# Mutations in a minibinder against a Roseibium suaedae helix-turn-helix protein

The target is a helix-turn-helix protein from Roseibium suaedae, or possibly one domain of it.

Target sequence: MAKVHPNPKPNKPRHFIREWRKHRGMTMEQLAEAAGVTQGSISQLERGQINYTQPTLEAIAKALFCSPADLIMHTPDHAAADDWMARFFRERSLDELKRIEQMLRAAFPEETALKTNHK

Starting binder sequence: GVEEDEAIVEELERIAELVFQIHARAPNPSEQQRRILRFAFEQAVVALLRHLARVERMEREDGEHRERYRGMRRRLKALRERMMDFWEEHMAQ

Modelled complex:
């Protein structure tokens, strides 16, 4: 459990970019590349040394597969109760990925079928 | 080893392709089907990003297989870009 801060400081970043980046397993370099910004900018944003612009926030959210609102309003932990299945399957073994493939095929048998009629 | 790492890349590509095919072929899925599709996409995203980090590290560390890891890195980055676009267009909001 993350330690609760006694009070927010005026210059503390008002976003959870670092928490979402770590949740996605991305390095700062990966996030910077995906968002089209420099690694230094990501580092400065995460430390509260600079403010984000709206375009930069949107690019970061896209790279993190979340919304700009997610980055501002809450940590990924706030959504964890709705993602219990995701926590169960966080390991990235080949077997787990094949189970995900099987789940898709089972849920969408017609849409994932190989050609069923050969002519 | 390097072969398992390549198999993971192939499986990630296969899962993403299935998601794209399902979206194109099932424009009105049930609520349960939508939850499954989103879950599978999100799991593939997490797996892709973590595997990309591993592949980048192995490209630096495994001189014997550097070219194979470089190839994997390029494939994973291309897949990430396609998945980012898909998310923005079809799953965000």
């Amino acid at each position: 459990m993350a330690k609760v801060h006694p009070n927010p400081k005026p210059n503390k970043p008002r976003h959870f970019i670092r928490e979402w980046r770590k949740h996605r397993g991305m390095t700062m370099e990966q996030l910077a590349e995906a968002a089209g910004v420099t690694q230094g900018s990501i580092s400065q944003l995460e430390r509260g040394q600079i403010n984000y612009t709206q375009p930069t926030l949107e690019a970061i959210a896209k790279a993190l597969f979340c919304s700009p609102a997610d980055l501002i309003m809450h940590t990924p932990d706030h959504a964890a109760a709705d993602d219990w299945m995701a926590r169960f399957f966080r390991e990235r073994s080949l077997d787990e990925l094949k189970r995900i493939e099987q789940m898709l095929r089972a849920a969408f048998p017609e849409e994932t079928a190989l050609k069923t009629n050969h002519k | 080893g390097v072969e398992e790492d390549e198999a993971i890349v192939e499986e990630l590509e296969r899962i993403a392709e299935l998601v794209f095919q399902i979206h194109a072929r099932a424009p009105n899925p049930s609520e349960q089907q939508r939850r499954i599709l989103r879950f599978a996409f999100e799991q593939a995203v997490v797996a892709l990003l973590r595997h990309l980090a591993r592949v980048e590290r192995m490209e630096r560390e495994d001189g014997e297989h550097r070219e194979r890891y470089r190839g994997m890195r390029r494939r994973l980055k291309a897949l990430r870009e396609r998945m980012m676009d898909f998310w923005e267009e079809h799953m965000a909001q």

All structures and binding outcomes described here come from computation, and none has been measured.

## Helices 2 and 3 of the binder

The first mutant combines L49F, A53R and W87Y, and is predicted to bind more strongly than the starting binder. In helix 2, Leu49 lies against target Arg24 and Met26, whereas Phe49 meets Met26, Gln30 and Phe65 and makes a backbone hydrogen bond to Gln30. Ala53 only grazes target Gln30, but the longer Arg53 hydrogen-bonds to it and to the Gly25 backbone. In helix 3, Tyr87 keeps the tryptophan's contacts with target Phe65 and Cys66 and adds a hydrogen bond to the Phe65 backbone. Binder Glu42 also gains a salt bridge to target Arg24. Any of these could contribute. This mutant becomes the parent sequence, the best design so far and the basis for further mutations.

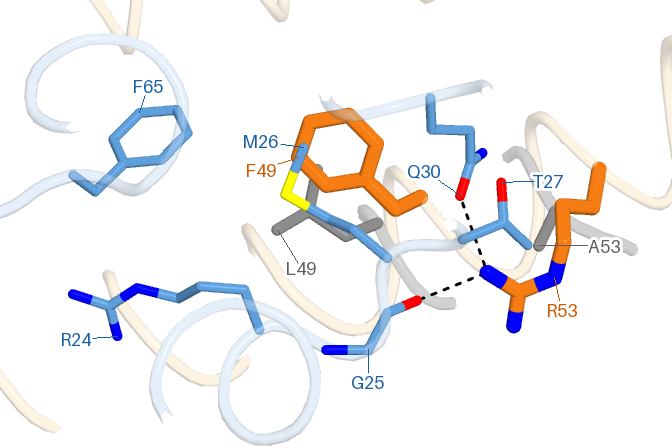
L49F and A53R near target Arg24, Gly25, Met26, Gln30 and Phe65, with old side chains in gray, new ones in orange and target residues in blue. Only one of the repeated predictions is pictured each time, with dashes for its possible hydrogen bonds; the text counts only contacts that most of the models share.

In the V45I, R50L, E88D mutant, the modelled bond with the target is far weaker than in the parent sequence. The binder shifts its pose, and Leu50 meets target Ala86, Phe89 and Glu91, ending an unfavorable approach of Arg50 to target Arg92. However, the bulkier Ile45 loses valine's contact with target Phe65, and the shorter Asp88 loses glutamate's salt bridge to target Lys62. These losses may outweigh the relief of repulsion, and the mutations are dropped.

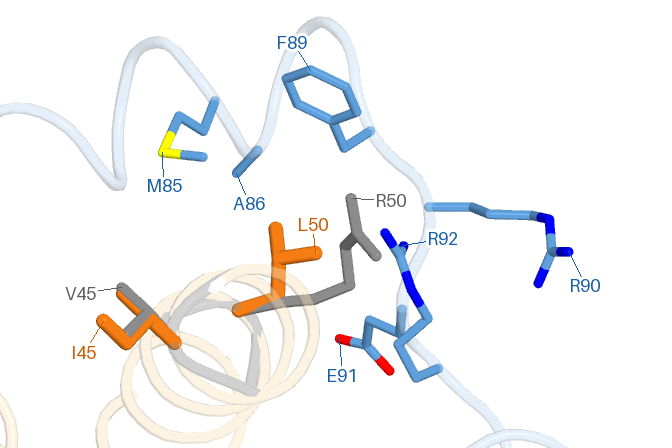
R50L and V45I, with the old binder laid onto the new pose and target Ala86, Phe89, Glu91 and Arg92 shown.

With the parent sequence as the baseline, Q43E raises predicted affinity. Both side chains touch target Ile100 from helix 2, but glutamate adds a salt bridge to target Arg92. The close approach of binder Arg50 to that arginine also disappears. A negative charge seems to suit this basic patch, and Q43E is carried forward.

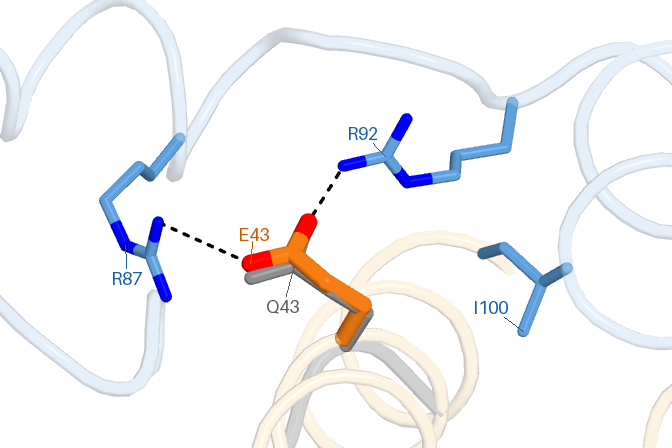
Q43E beside target Arg87, Arg92 and Ile100.

Predicted binding of the F49N mutant is impaired. Asn49 keeps the Met26 contact and the backbone hydrogen bond to Gln30 on the target, and adds a hydrogen bond to the Arg24 backbone. It gives up phenylalanine's packing against target Gln30 and Phe65, which a small polar group probably cannot replace. Phe49 stays.

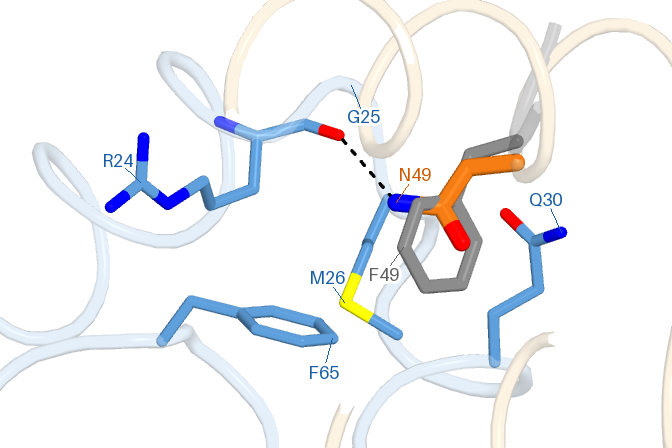
F49N among target Arg24, Met26, Gln30 and Phe65.

With R50Q and E88Q, the binder is expected to hold the target more tightly. Arg50 only brushes target Arg90 and Glu91, while Gln50 rests against Glu91 and hydrogen-bonds to the backbone of Arg90 and Arg92. Gln88 still touches target Lys62 but forfeits the salt bridge. A neutral amide fitting an arginine-rich loop is a plausible source of the gain, although neither mutation is tested alone. Both enter the parent sequence.

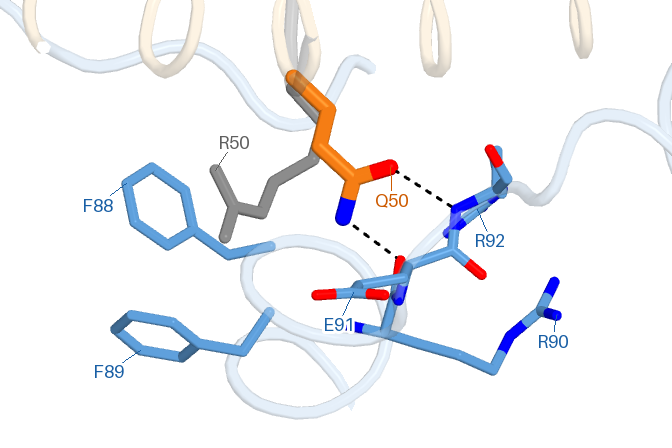
R50Q beside target Phe88, Phe89, Arg90, Glu91 and Arg92.

## Helix 1 and the turn into helix 2

The A26K mutant is predicted to bind about as strongly as the parent sequence. From the loop after helix 1, lysine touches target Phe108 and Glu111 just as alanine does. Its positive charge forms no salt bridge with the glutamate, which may be why it adds nothing. It is not adopted.

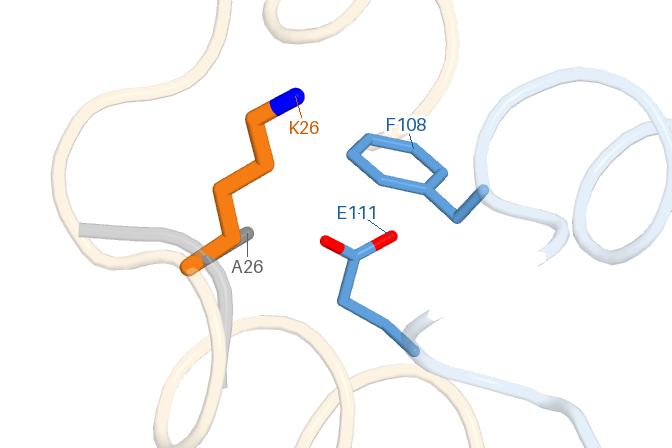
A26K next to target Phe108 and Glu111.

In the I8E, R14E, F41Y mutant, the computed interaction is weaker than in the parent sequence. Glu8 keeps isoleucine's contact with target Leu94 and reaches Leu97, placing a charge on a nonpolar surface. Arg14 rests on target Glu101, whereas Glu14 brings a like charge near it while forming a salt bridge to Arg105. Tyr41, like phenylalanine, touches target Phe65. Binder Gln50 also loses part of its hold on the target loop. The new charges are plausible but unproven causes, and the set is discarded.

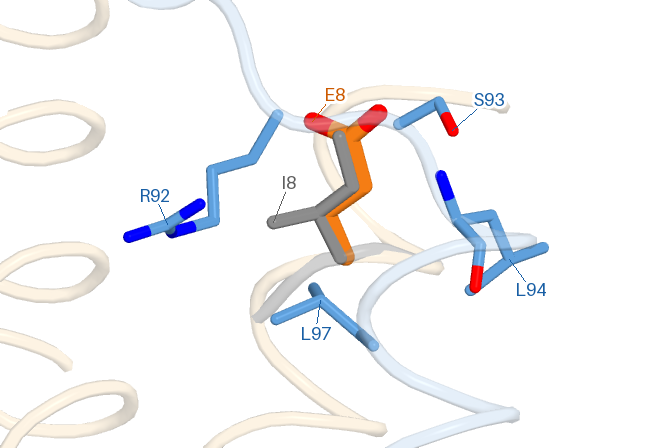
I8E near target Arg92, Ser93, Leu94 and Leu97.

Relative to the parent sequence, E11A keeps predicted affinity near baseline. In helix 1, Glu11 lies against target Leu94, Leu97 and Lys98, close to the similarly charged Glu101. Alanine retains only the Leu97 contact, but the repulsion goes and binder Arg14 forms a salt bridge with target Glu101. These effects may cancel, and Glu11 remains.

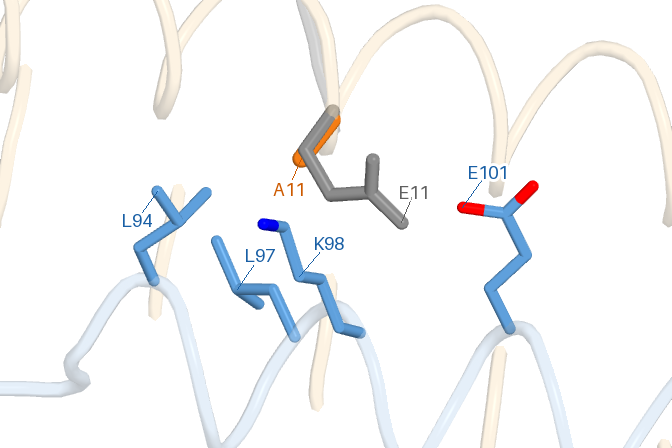
E11A facing target Leu94, Leu97, Lys98 and Glu101.

Modelled binding of the A26Y mutant is essentially unchanged. Tyrosine keeps alanine's contact with target Phe108 and hydrogen-bonds to its backbone, but leaves Glu111. Binder Arg25 gains a salt bridge to target Glu110, while binder Leu18 and Ile22 lose touch with target Thr112. The larger residue seems merely to trade contacts, so Ala26 stays.

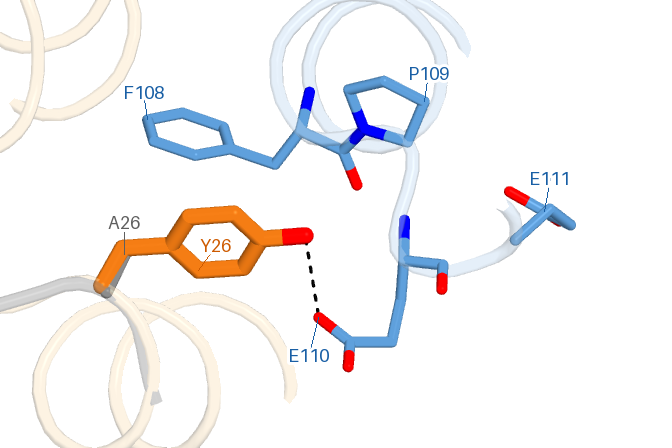
A26Y beside target Phe108, Pro109, Glu110 and Glu111.

With Q33V, the binder appears in the model to bind less tightly. Early in helix 2, Gln33 touches target Phe108 and hydrogen-bonds to the Ala107 backbone. Valine keeps the Phe108 contact but has no polar group for that bond, and binder Ala26 loses its own contact with Phe108. The missing hydrogen bond is a likely cause, and Gln33 is retained.

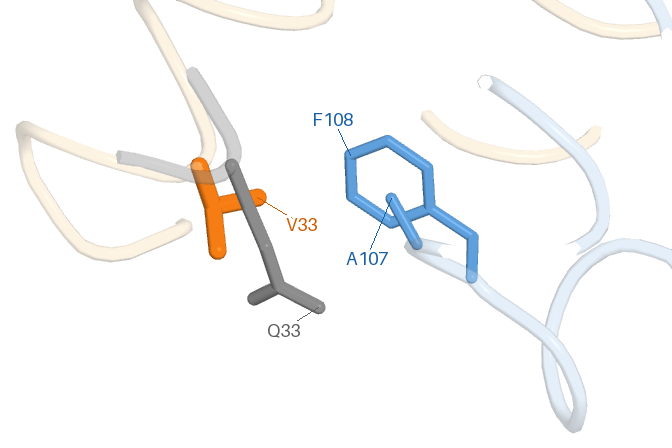
Q33V next to target Ala107 and Phe108.

## Contacts along all three helices

The L12F, V46I, Q50K mutant is predicted to bind far more weakly than the parent sequence. Phe12 touches target Leu97 as leucine does. Val46 sits against target Arg24 and Arg87, but Ile46 finds no lasting partner. Lys50 only skims target Phe89 and Arg90, lacking glutamine's backbone hydrogen bonds, and binder Arg53 lets go of target Phe88. Extra bulk and positive charge may both unsettle helix 2. None of these mutations is kept.

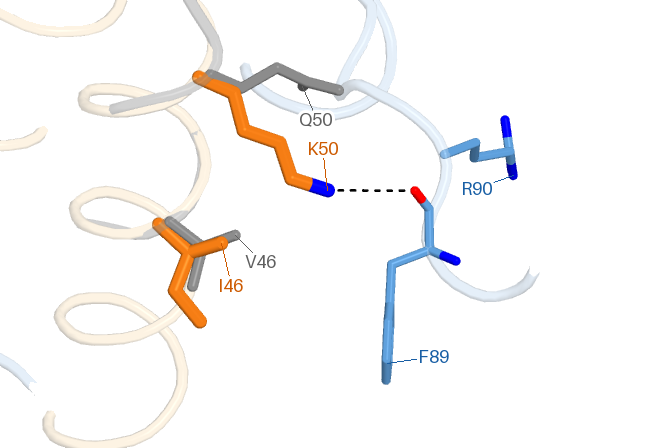
Q50K and V46I, with the old binder laid onto the new pose and target Phe89 and Arg90 shown.

In the R25E, V45L mutant, predicted binding is much weaker than in the parent sequence. At the end of helix 1, Glu25 exchanges arginine's hydrogen bond to the target Glu111 backbone for a salt bridge to Lys115. Leu45 loses target Phe65, as does binder Phe41, and binder Glu42 parts from target Arg24. The same losses accompany V45I, suggesting little room beyond valine, though neither substitution is isolated. The pair is dropped.

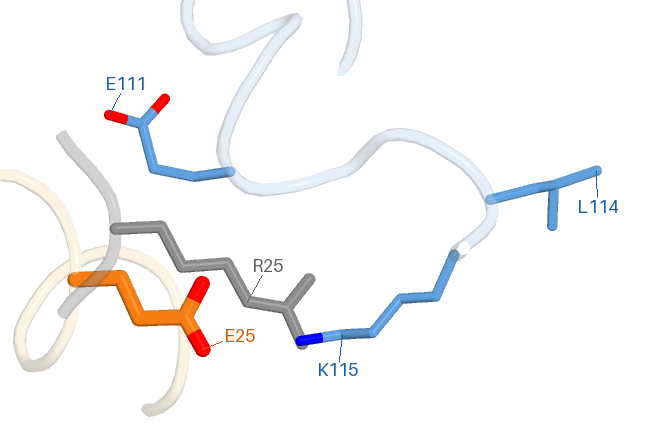
R25E near target Glu111, Leu114 and Lys115.

Against the parent sequence, L18A, R25A and F49R together sharply lower predicted affinity. In helix 1, Leu18 touches target Glu101, Leu104, Arg105 and Thr112, whereas alanine scarcely reaches Leu104 and Arg105. Ala25 cannot make arginine's hydrogen bond to target Glu111. Arg49 keeps none of phenylalanine's contacts, and binder Phe41 and Glu42 again lose their partners. Both parts of the interface probably suffer, and the mutant is set aside.

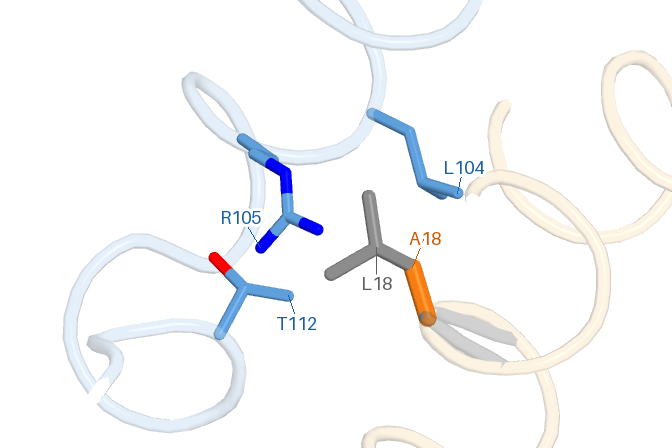
L18A, with the old binder laid onto the new pose and target Leu104, Arg105 and Thr112 shown.

Computed binding of the L18K, K77E mutant is impaired. Lys18 forms a salt bridge with target Glu101, but approaches the positive Arg105 and loses leucine's contacts with Leu104 and Thr112. In helix 3, Glu77 turns lysine's salt bridge with target Glu33 into a like-charge pairing. Either repulsion could contribute, and the parent sequence stands.

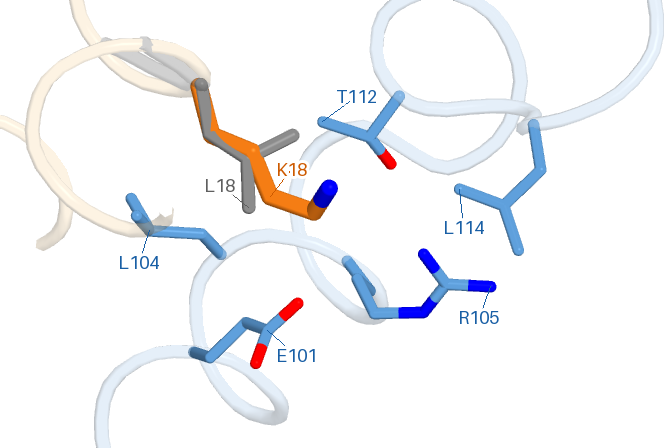
L18K among target Glu101, Leu104, Arg105 and Thr112.

With I22L, Q33M and M84L, the binder is predicted to bind far less tightly, and its position on the target is too uncertain to assign contacts. In the parent sequence, Ile22 meets target Leu104, Phe108 and Thr112, Gln33 bonds to the target Ala107 backbone, and Met84 in helix 3 meets target Ala34, Lys62, Ala63 and Phe65. Methionine cannot replace the glutamine's hydrogen bond, and the leucines may fit poorly, but the cause is unresolved. The mutations are discarded.

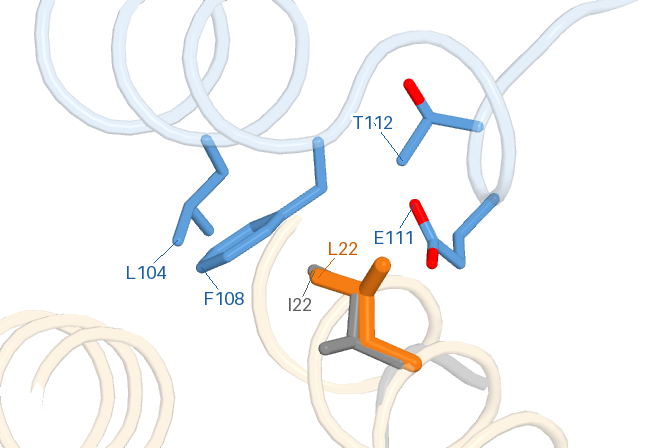
I22L with target Leu104, Phe108, Glu111 and Thr112.

The F49N, Q50R, M84R mutant is expected to bind far more weakly than the parent sequence. Asn49 again loses target Phe65. Arg50 gives up glutamine's hydrogen bonds and only grazes target Gly25, while Arg84 keeps target Lys62 and Phe65 but loses Ala34 and Ala63. Binder Glu43 also loses its salt bridges to target Arg87 and Arg92. The drop exceeds that of F49N alone, so one or both new arginines probably add to it. The set is not adopted.

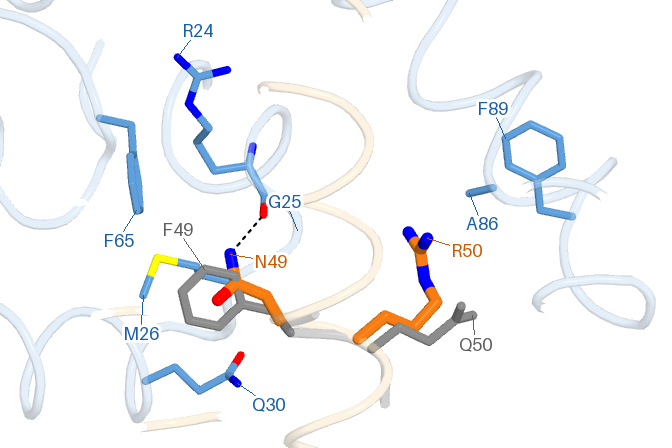
F49N and Q50R with target Arg24, Gly25, Met26, Gln30, Phe65 and Phe89.

In the L18Y, E42D, Y87M mutant, the modelled bond is about as strong as in the parent sequence. Tyr18 keeps leucine's contacts except target Leu104, and Asp42 preserves glutamate's salt bridge to target Arg24. Met87 still touches target Phe65, but loses Cys66 and the backbone hydrogen bond. Binder Val45 gains a contact with target Arg24. These sites seem tolerant, although opposing effects could be hidden, and the parent sequence is retained.

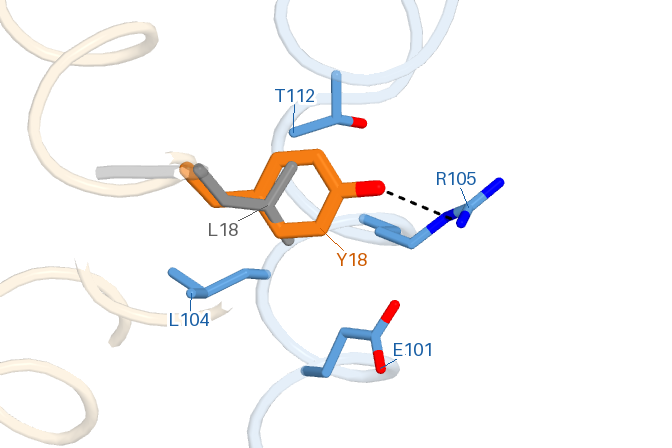
L18Y facing target Glu101, Leu104, Arg105 and Thr112.

## The whole interface

The best design carries Q43E, L49F, R50Q, A53R, W87Y and E88Q. It is predicted to bind far more strongly than the starting binder, with a confidently modelled interface.

Final binder sequence: GVEEDEAIVEELERIAELVFQIHARAPNPSEQQRRILRFAFEEAVVALFQHLRRVERMEREDGEHRERYRGMRRRLKALRERMMDFYQEHMAQ

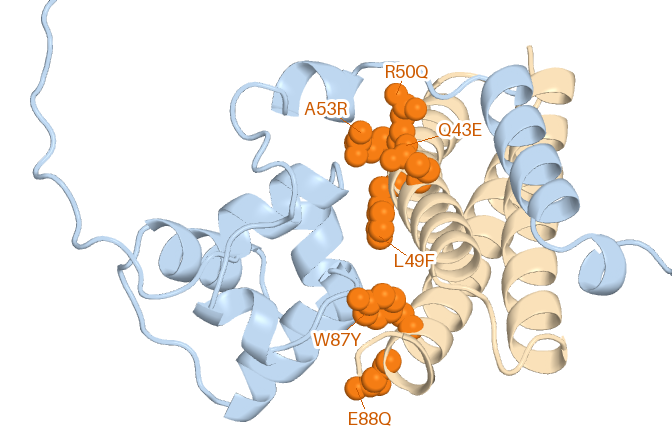
The final complex, with the target in pale blue, the binder in pale orange and side chains that differ from the start as orange spheres.

The predictions favor nonpolar cover for two target surfaces. Binder Ile15, Leu18, Ile22, Leu37 and Ala40 line the stretch from target Leu97 to Phe108, while binder Phe41, Val45, Phe49, Met84 and Tyr87 surround target Phe65. Single mutations support a large aromatic residue over asparagine at binder position 49, a hydrogen-bonding glutamine over valine at 33, and glutamate at 43, facing target Arg87 and Arg92. Combined mutations suggest neutral glutamine at binder position 50, arginine at 53, an acid at 42 for target Arg24 and a base at 77 for target Glu33. Binder positions 11 and 26 tolerate the changes tried.

On the less certain evidence of combined mutations, the predictions disfavor enlarging binder Val45 or Val46, shrinking or charging Leu18, replacing Met84, and placing positive charge at binder positions 49 or 50.